The target is an acyl carrier protein from Bacillota.

Target sequence: MNFEEKIISIIKNNTEGKNKDVTISTDIRKDLGIDSFDSLMVITALEDEFSIYIPDTDFEGINTVSDIIRLLLEKYPDLGEKSYD

Starting nanobody, numbered sequentially along the chain: QVQLQESGGGLVQAGGSLRLSCAASGRISDDSIIGWFRQAPGKEREFVAAILWGDGRAKYVDSVKGRFTISRDNSKNTVYLEMNSLKPEDTAVYYCGAAKNPLEFRFKASAIDYWGQGTQVTVSS

Structure prediction before any mutation:
């Protein structure tokens, strides 16, 4: 799968999104109901999958899946060029 | 800074139950996160469950969902892990742990700064 699809998969597996349509426009707080405690699970999963570090302060401004994609590609542009399982 | 002490481990048959305790010394703030981790022989210490002190919300590793319950008691400064429907695969030393900065907590052992001494859980078939 591509990078965008992999991010959506991680979010679905680590939030209330398992039974919902999750897209790049999905707001993880408003649409999926996560708060700062819940977001630590998403951050952990992203860090583990991509072997990266995501400061909590960077994640505080994140609302949509597209915001997550933009944050990660800004710091780690090579992630967008890979294929994922 | 916090000191943590686990207790309540033991030998139990498969399908049985145990309740572990993690007593904390010192003040625990509402944003503190305390987790249970376990280490089987020859394996790395892995995340089991964590609780947000202030409101009692919890997260679990998938393999224990529906079987384990983490909770806390403010008056006793203690976190509990109720383990039901135990399996031989649950055999491990169980540790409670916390990050020095709650914002740096992650659901993995490498993020933990303060550990208890551990309590052995052995599940026989």

Every structure and binding outcome here comes from computation, and none from experiment.

The first mutant changes Phe107 to Tyr in the binder's CDR3. Phe107 rests against the target's Phe37, Leu40, Met41 and Thr44, and its backbone hydrogen-bonds to Thr44. With Tyr in place, the binder is predicted to fall far short of the parent sequence, meaning the best design so far. No reliable pose emerges. Tyrosine adds only a hydroxyl, which this largely nonpolar patch may have no room or partner for.

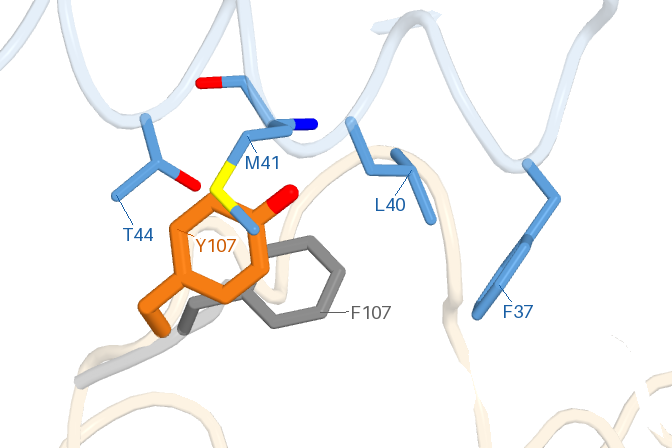
Phe107 to Tyr, overlaid on the parent's pose near Phe37, Leu40, Met41 and Thr44, with the old side chain gray, the new one orange and target residues blue. In every panel, a dashed line is a polar contact in that particular model; the text goes by what most predictions agree on, which may be fewer bonds.

Next door, Arg106 changes to Thr. The arginine lies along the target's Ile43, Thr44 and Glu47, forms salt bridges with Glu47 and Asp56, and hydrogen-bonds to the Ile54 backbone. The prediction is a much worse binder, with no dependable placement. Threonine is short and neutral, and probably cannot reach those polar partners.

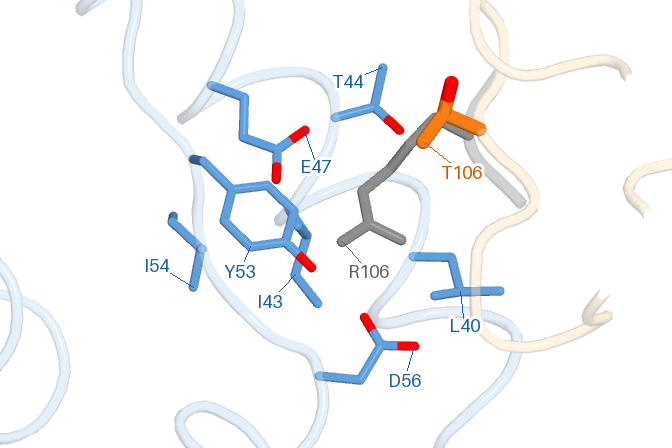
Arg106 to Thr, overlaid on the parent's pose near Ile43, Thr44, Glu47, Ile54 and Asp56.

Arg106 to Ile is then paired with Phe107 to Tyr, altering both the contact with the target's Glu47 and the packing around Met41. In the modelled complex, this mutant binds far less favorably than the parent and has no well-defined pose. Tyr107 is damaging by itself, so the isoleucine's share is unknown.

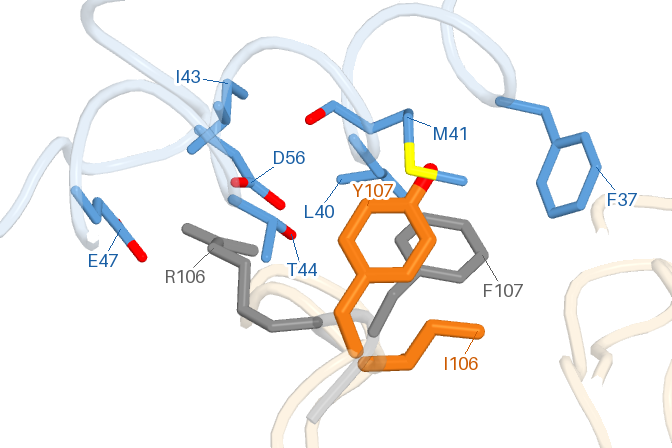
Arg106 to Ile and Phe107 to Tyr, overlaid on the parent's pose near Phe37, Met41, Thr44 and Glu47.

Phe107 to Tyr appears again, now with Leu52 to Arg in CDR2. Both original residues touch the target's Phe37. Introduced into the parent, the pair produces a predicted loss in binding, and the pose is uncertain. The loss is milder than with Tyr107 alone, so Arg52 may offset some of the harm, though there are no trustworthy contacts to show how.

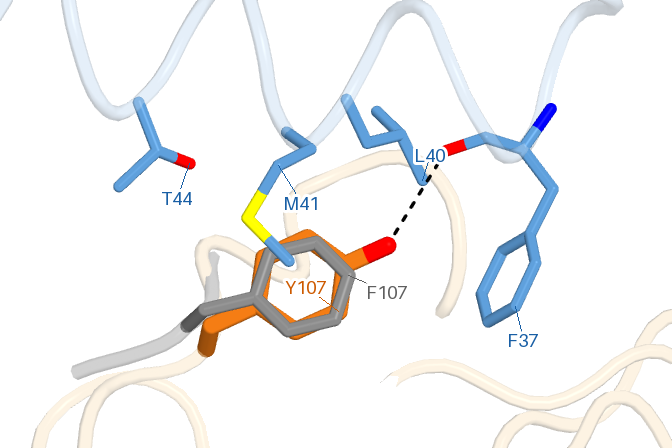
Phe107 to Tyr, with the target's Phe37, Leu40, Met41 and Thr44.

In CDR1, Ile33 also leans on the target's Phe37. With Ile33 changed to Arg, the computed affinity falls, and the binder cannot be placed with confidence. A compact hydrophobic side chain presumably suits this side of the ring better than a long, charged one.

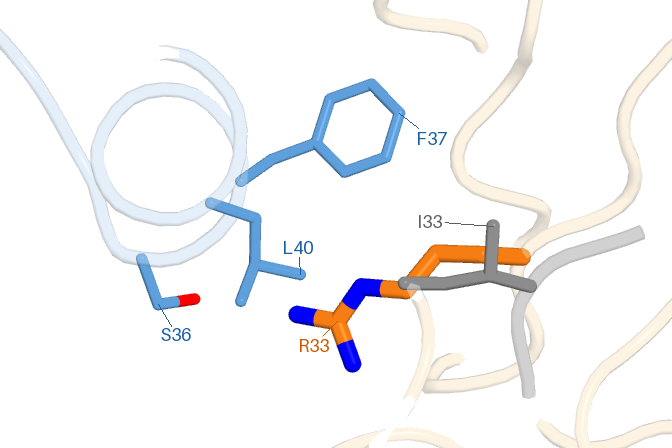
Ile33 to Arg, with the target's Ser36, Phe37 and Leu40.

The next mutant combines Lys59 to Tyr in CDR2 with Phe107 to Asn. Lys59 lies against the target's Phe37, Asp38 and Met41 and pairs its charge with Asp38, while Phe107 covers the adjoining nonpolar patch. These changes are expected to lower binding sharply, and no convincing pose results. A positive charge and the ring at 107 go together, and either could matter.

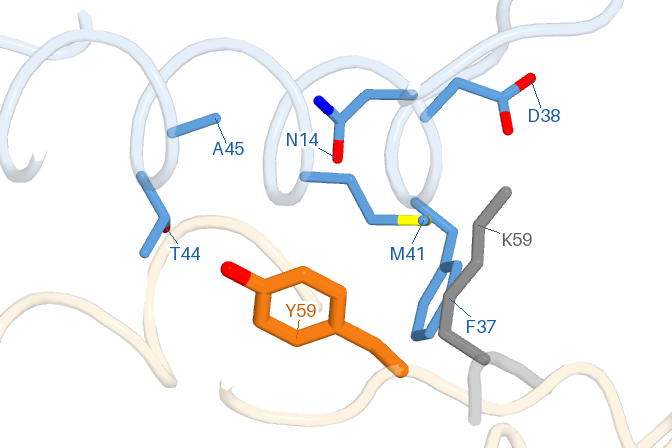
Lys59 to Tyr, with the target's Phe37, Asp38 and Met41.

Back in CDR3, Lys108 changes to Arg. The lysine makes salt bridges with the target's Glu47 and Asp48. With Arg in place, the binder is predicted to outperform the parent. Both salt bridges survive, and the arginine also packs against Glu47. Its broad guanidinium group probably fits these neighboring carboxylates better than a single amine does. This mutant becomes the parent sequence.

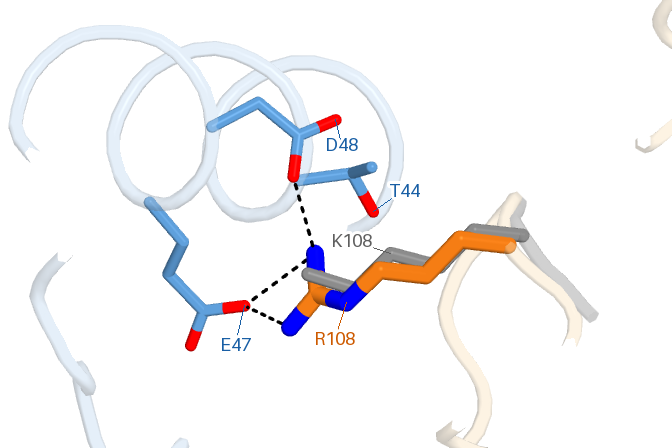
Lys108 to Arg, with the target's Thr44, Glu47 and Asp48.

Leu103 to Asn and Arg106 to Leu follow together, both in CDR3. Leu103 only grazes the target's Leu40 and Asp56. In this parent, Arg106 touches Ile43 and Thr44 and bonds to Glu47 and the Ile54 backbone. The result is a much worse predicted binder, without a settled pose. Arg106 has more to lose and is the likelier cause, but the pair does not separate the two.

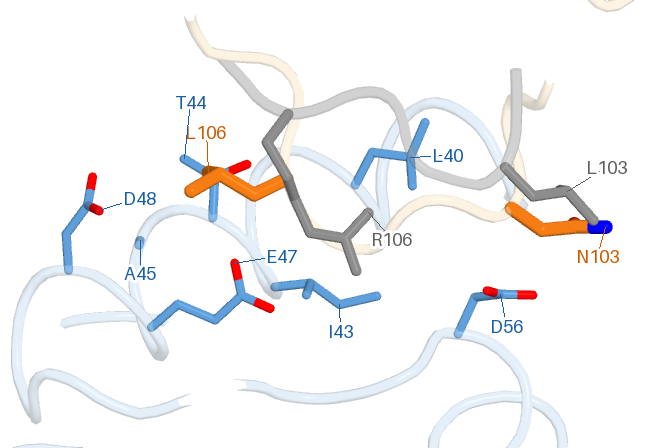
Leu103 to Asn and Arg106 to Leu, overlaid on the parent's pose near Leu40, Ile43, Thr44, Glu47 and Asp56.

Another mutant introduces two rings: Leu52 to Phe, beside the target's Phe37, and Arg106 to Tyr, beside Ile43 and Glu47. In the calculations it binds far less favorably than the parent, and its position is unresolved. Tyrosine cannot replace the salt bridge to Glu47, although added bulk at 52 could also contribute.

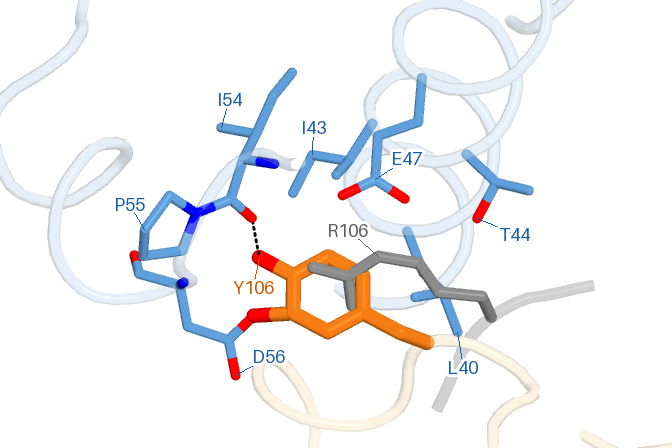
Arg106 to Tyr, with the target's Ile43, Thr44, Glu47, Ile54 and Asp56.

Arg106 to Phe, on its own, puts a nonpolar ring where the arginine meets the target's Ile43, Thr44, Glu47 and Ile54. It produces a large loss in predicted binding and no credible pose. Since threonine also does poorly here, the missing charge and hydrogen-bond donors are a better explanation than size.

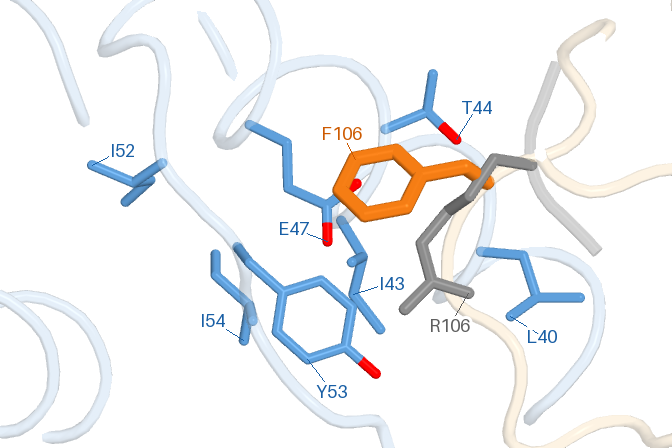
Arg106 to Phe, overlaid on the parent's pose near Ile43, Thr44, Glu47 and Ile54.

In CDR2, Arg57 changes to His. The arginine touches the target's Phe37 and forms salt bridges with Asp35 and Asp38. With histidine, the modelled affinity rises. His57 keeps the Phe37 contact and hydrogen-bonds to both aspartates, and the binder's framework Lys65 is no longer close to the target's like-charged Lys18. Giving up salt bridges is not an obvious way to gain, so the contacts explain this only partly; the compact ring may simply seat better. His57 is carried forward.

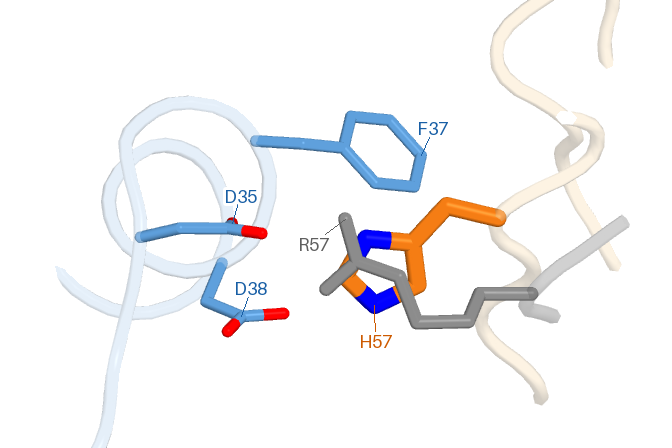
Arg57 to His, with the target's Asp35, Phe37 and Asp38.

Phe107 to Leu comes next, along with a return of Arg108 to Lys. The ring covers the target's Phe37, Leu40, Met41 and Thr44, and the arginine engages Glu47 and Asp48. The two changes are predicted to lower binding greatly, leaving the pose in doubt. Reverting 108 may surrender the earlier gain, but lysine served there in the starting complex, so I suspect leucine also fills the patch poorly.

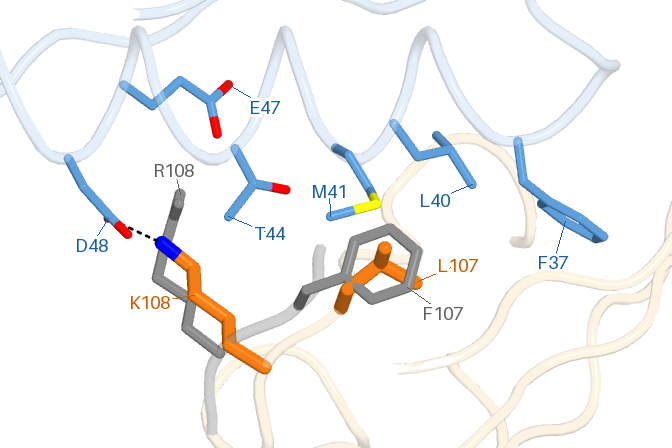
Phe107 to Leu and Arg108 to Lys, with the target's Phe37, Leu40, Met41, Thr44, Glu47 and Asp48.

Ser32 to Asn in CDR1 is paired with Leu52 to Arg. Ser32 has no consistent contact with the target, while Leu52 touches Phe37. With both in place, the binder outperforms the parent in the prediction. Arg52 still lies against Phe37 and adds a salt bridge to Asp35, as His57 loses its hydrogen bond to that aspartate. Asn32 finds no steady partner. The new charge pair is the plausible source of the gain, though the changes are not tested separately here. Both enter the parent sequence.

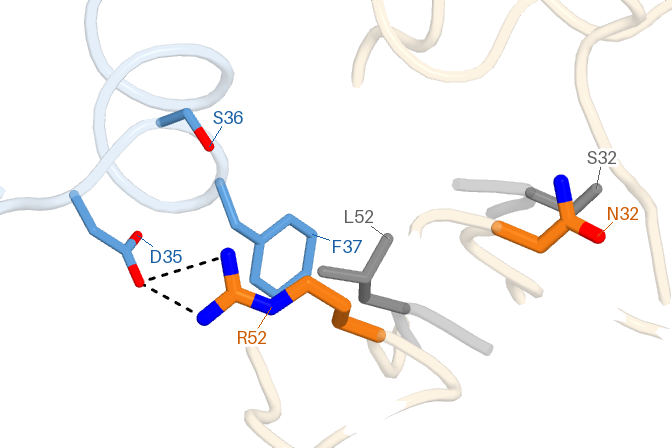
Leu52 to Arg and Ser32 to Asn, with the target's Asp35, Ser36 and Phe37.

The following mutant changes Ala99 to Pro and Leu103 to Arg in CDR3. Ala99 makes no lasting target contact, and Leu103 now rests against the target's Asp56. The computed verdict is a better binder. Arg103 keeps that packing and forms salt bridges with Asp56 and Glu60. Elsewhere, the binder's His57 settles against Asp38 and its Phe105 against Leu40. Arginine seems a more natural neighbor for two acids than leucine, but Pro99, still without a steady contact, might help by stiffening the loop. Both changes are kept.

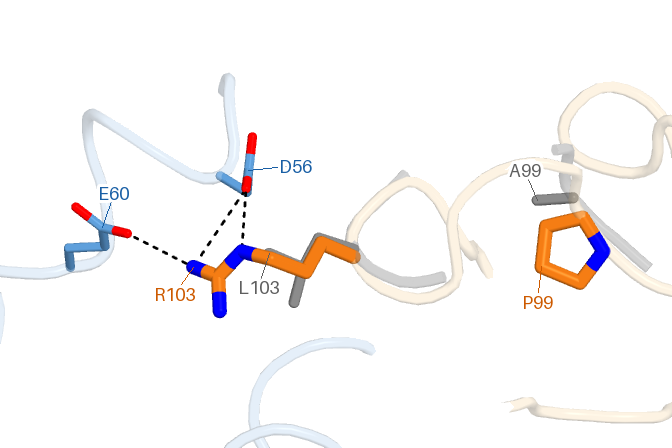
Leu103 to Arg and Ala99 to Pro, with the target's Asp56 and Glu60.

Lys59 to His is combined with Phe107 to Asn. Both original residues touch the target's Phe37 and Met41; the lysine also pairs with Asp38, and the ring reaches Leu40 and Thr44. In the model, this mutant binds far less favorably than the parent. His59 keeps Phe37 and Met41 but offers Asp38 only a hydrogen bond. Asn107 touches Met41 and hydrogen-bonds to Thr44, but loses Phe37 and Leu40, while the binder's Phe105 shifts from Leu40 to Phe37 and Met41. That shift apparently cannot make up for the lost ring and salt bridge, whose separate costs are unknown.

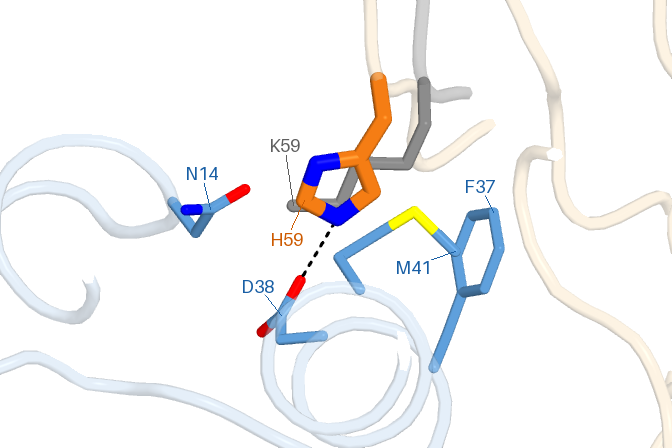
Lys59 to His, with the target's Phe37, Asp38 and Met41.

Ser29 to Asp alters a CDR1 position with no regular target contact. It produces essentially no net change in predicted binding. The aspartate finds no partner either, and is probably too distant for its charge to matter. The parent keeps Ser29.

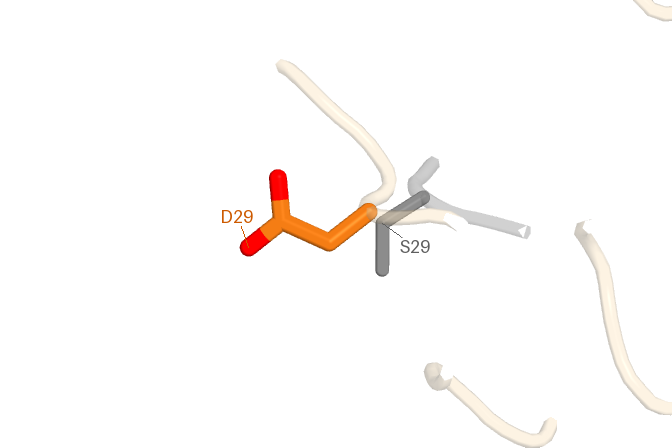
Ser29 to Asp, with no target residue near enough to be drawn.

Arg108, salt-bridged to the target's Glu47 and Asp48, changes to Tyr. The expected affinity falls steeply, and no firm pose remains. Lysine and arginine both pair with these acids, so positive charge looks like the main requirement here.

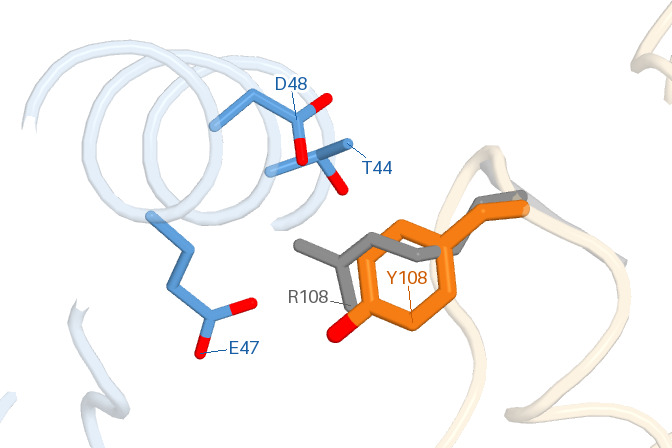
Arg108 to Tyr, overlaid on the parent's pose near Thr44, Glu47 and Asp48.

Arg106 to Phe is tried again in the current parent, where the arginine still lies along the target's Ile43, Thr44 and Glu47 and bonds to Glu47 and the Ile54 backbone. The change is predicted to lower binding severely, again without a reliable pose. The gains made elsewhere do not seem to have made this arginine dispensable.

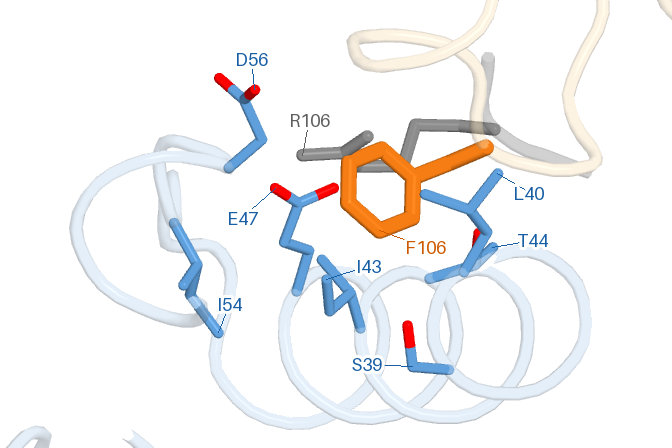
Arg106 to Phe, overlaid on the parent's pose near Ile43, Thr44, Glu47, Ile54 and Asp56.

Ile51 to Val in CDR2 is paired with Arg106 to Lys. Ile51 just brushes the target's Phe37, and Arg106 has the contacts just described. With these in place, the binder is predicted to underperform the parent. Val51 remains marginal. Lys106 keeps the Glu47 salt bridge, the Ile54 hydrogen bond and packing on Ile43 and Glu47, but loses Thr44, and the binder's Lys59 no longer packs against Asp38. Retaining the charge probably explains why the loss is smaller than with neutral residues at 106. The remainder may reflect lysine's slimmer tip, though Val51 could contribute.

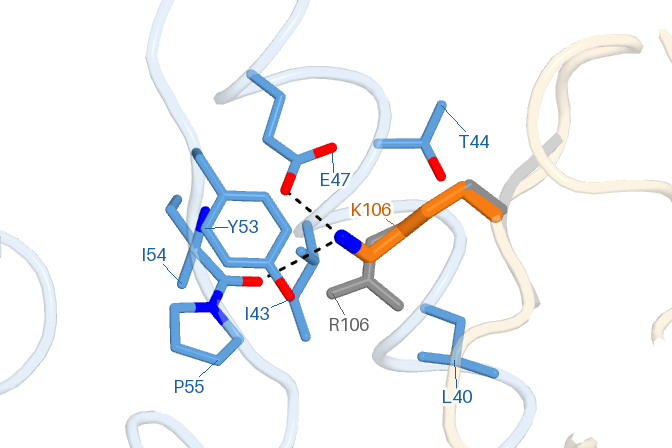
Arg106 to Lys, with the target's Ile43, Thr44, Glu47 and Ile54.

The best design overall is therefore the parent sequence, which carries Ser32 to Asn, Leu52 to Arg, Arg57 to His, Ala99 to Pro, Leu103 to Arg and Lys108 to Arg. It has a confidently modelled interface and is predicted to bind far better than the starting nanobody.

Final sequence: QVQLQESGGGLVQAGGSLRLSCAASGRISDDNIIGWFRQAPGKEREFVAAIRWGDGHAKYVDSVKGRFTISRDNSKNTVYLEMNSLKPEDTAVYYCGAPKNPREFRFRASAIDYWGQGTQVTVSS

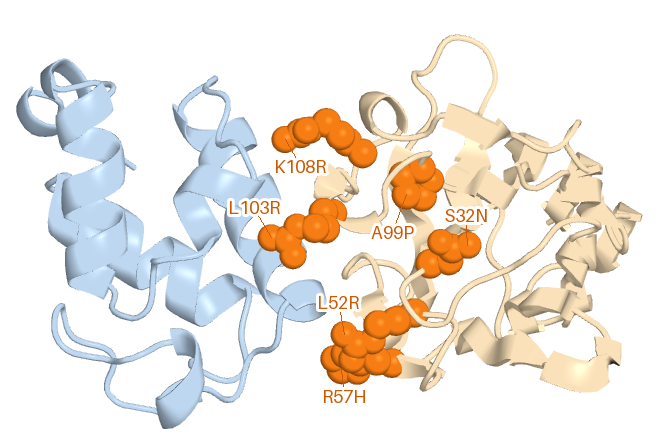
The final complex, with the target pale blue, the binder pale orange and the side chains that differ from the start as orange spheres.

The predictions favor a binder that covers the target's nonpolar patch at Phe37, Leu40 and Met41 and meets the surrounding acids with positive charge. Binder positions 106 to 108 appear to carry the interface. Position 107 favors phenylalanine, and even tyrosine is costly. Position 106 favors arginine, long enough to lie along the target's Ile43 and Thr44 while bonding to Glu47 and the Ile54 backbone. Position 108 favors a cation for Glu47 and Asp48, with arginine ahead of lysine.

Around that core, the models favor hydrophobic Ile33 against the target's Phe37 and histidine over arginine at 57, beside Asp38, so more positive charge is not always better. Arg52 facing Asp35, Lys59 facing Asp38 and Arg103 facing Asp56 and Glu60 also belong to the favored design, though the evidence for each comes from paired changes. The binder's Asp55 and Glu104 remain near the like-charged Asp35 and Asp56 of the target, respectively, and neither has been varied. The predictions argue against neutral residues at 106 or 108, replacing the ring at 107, and arginine at 33.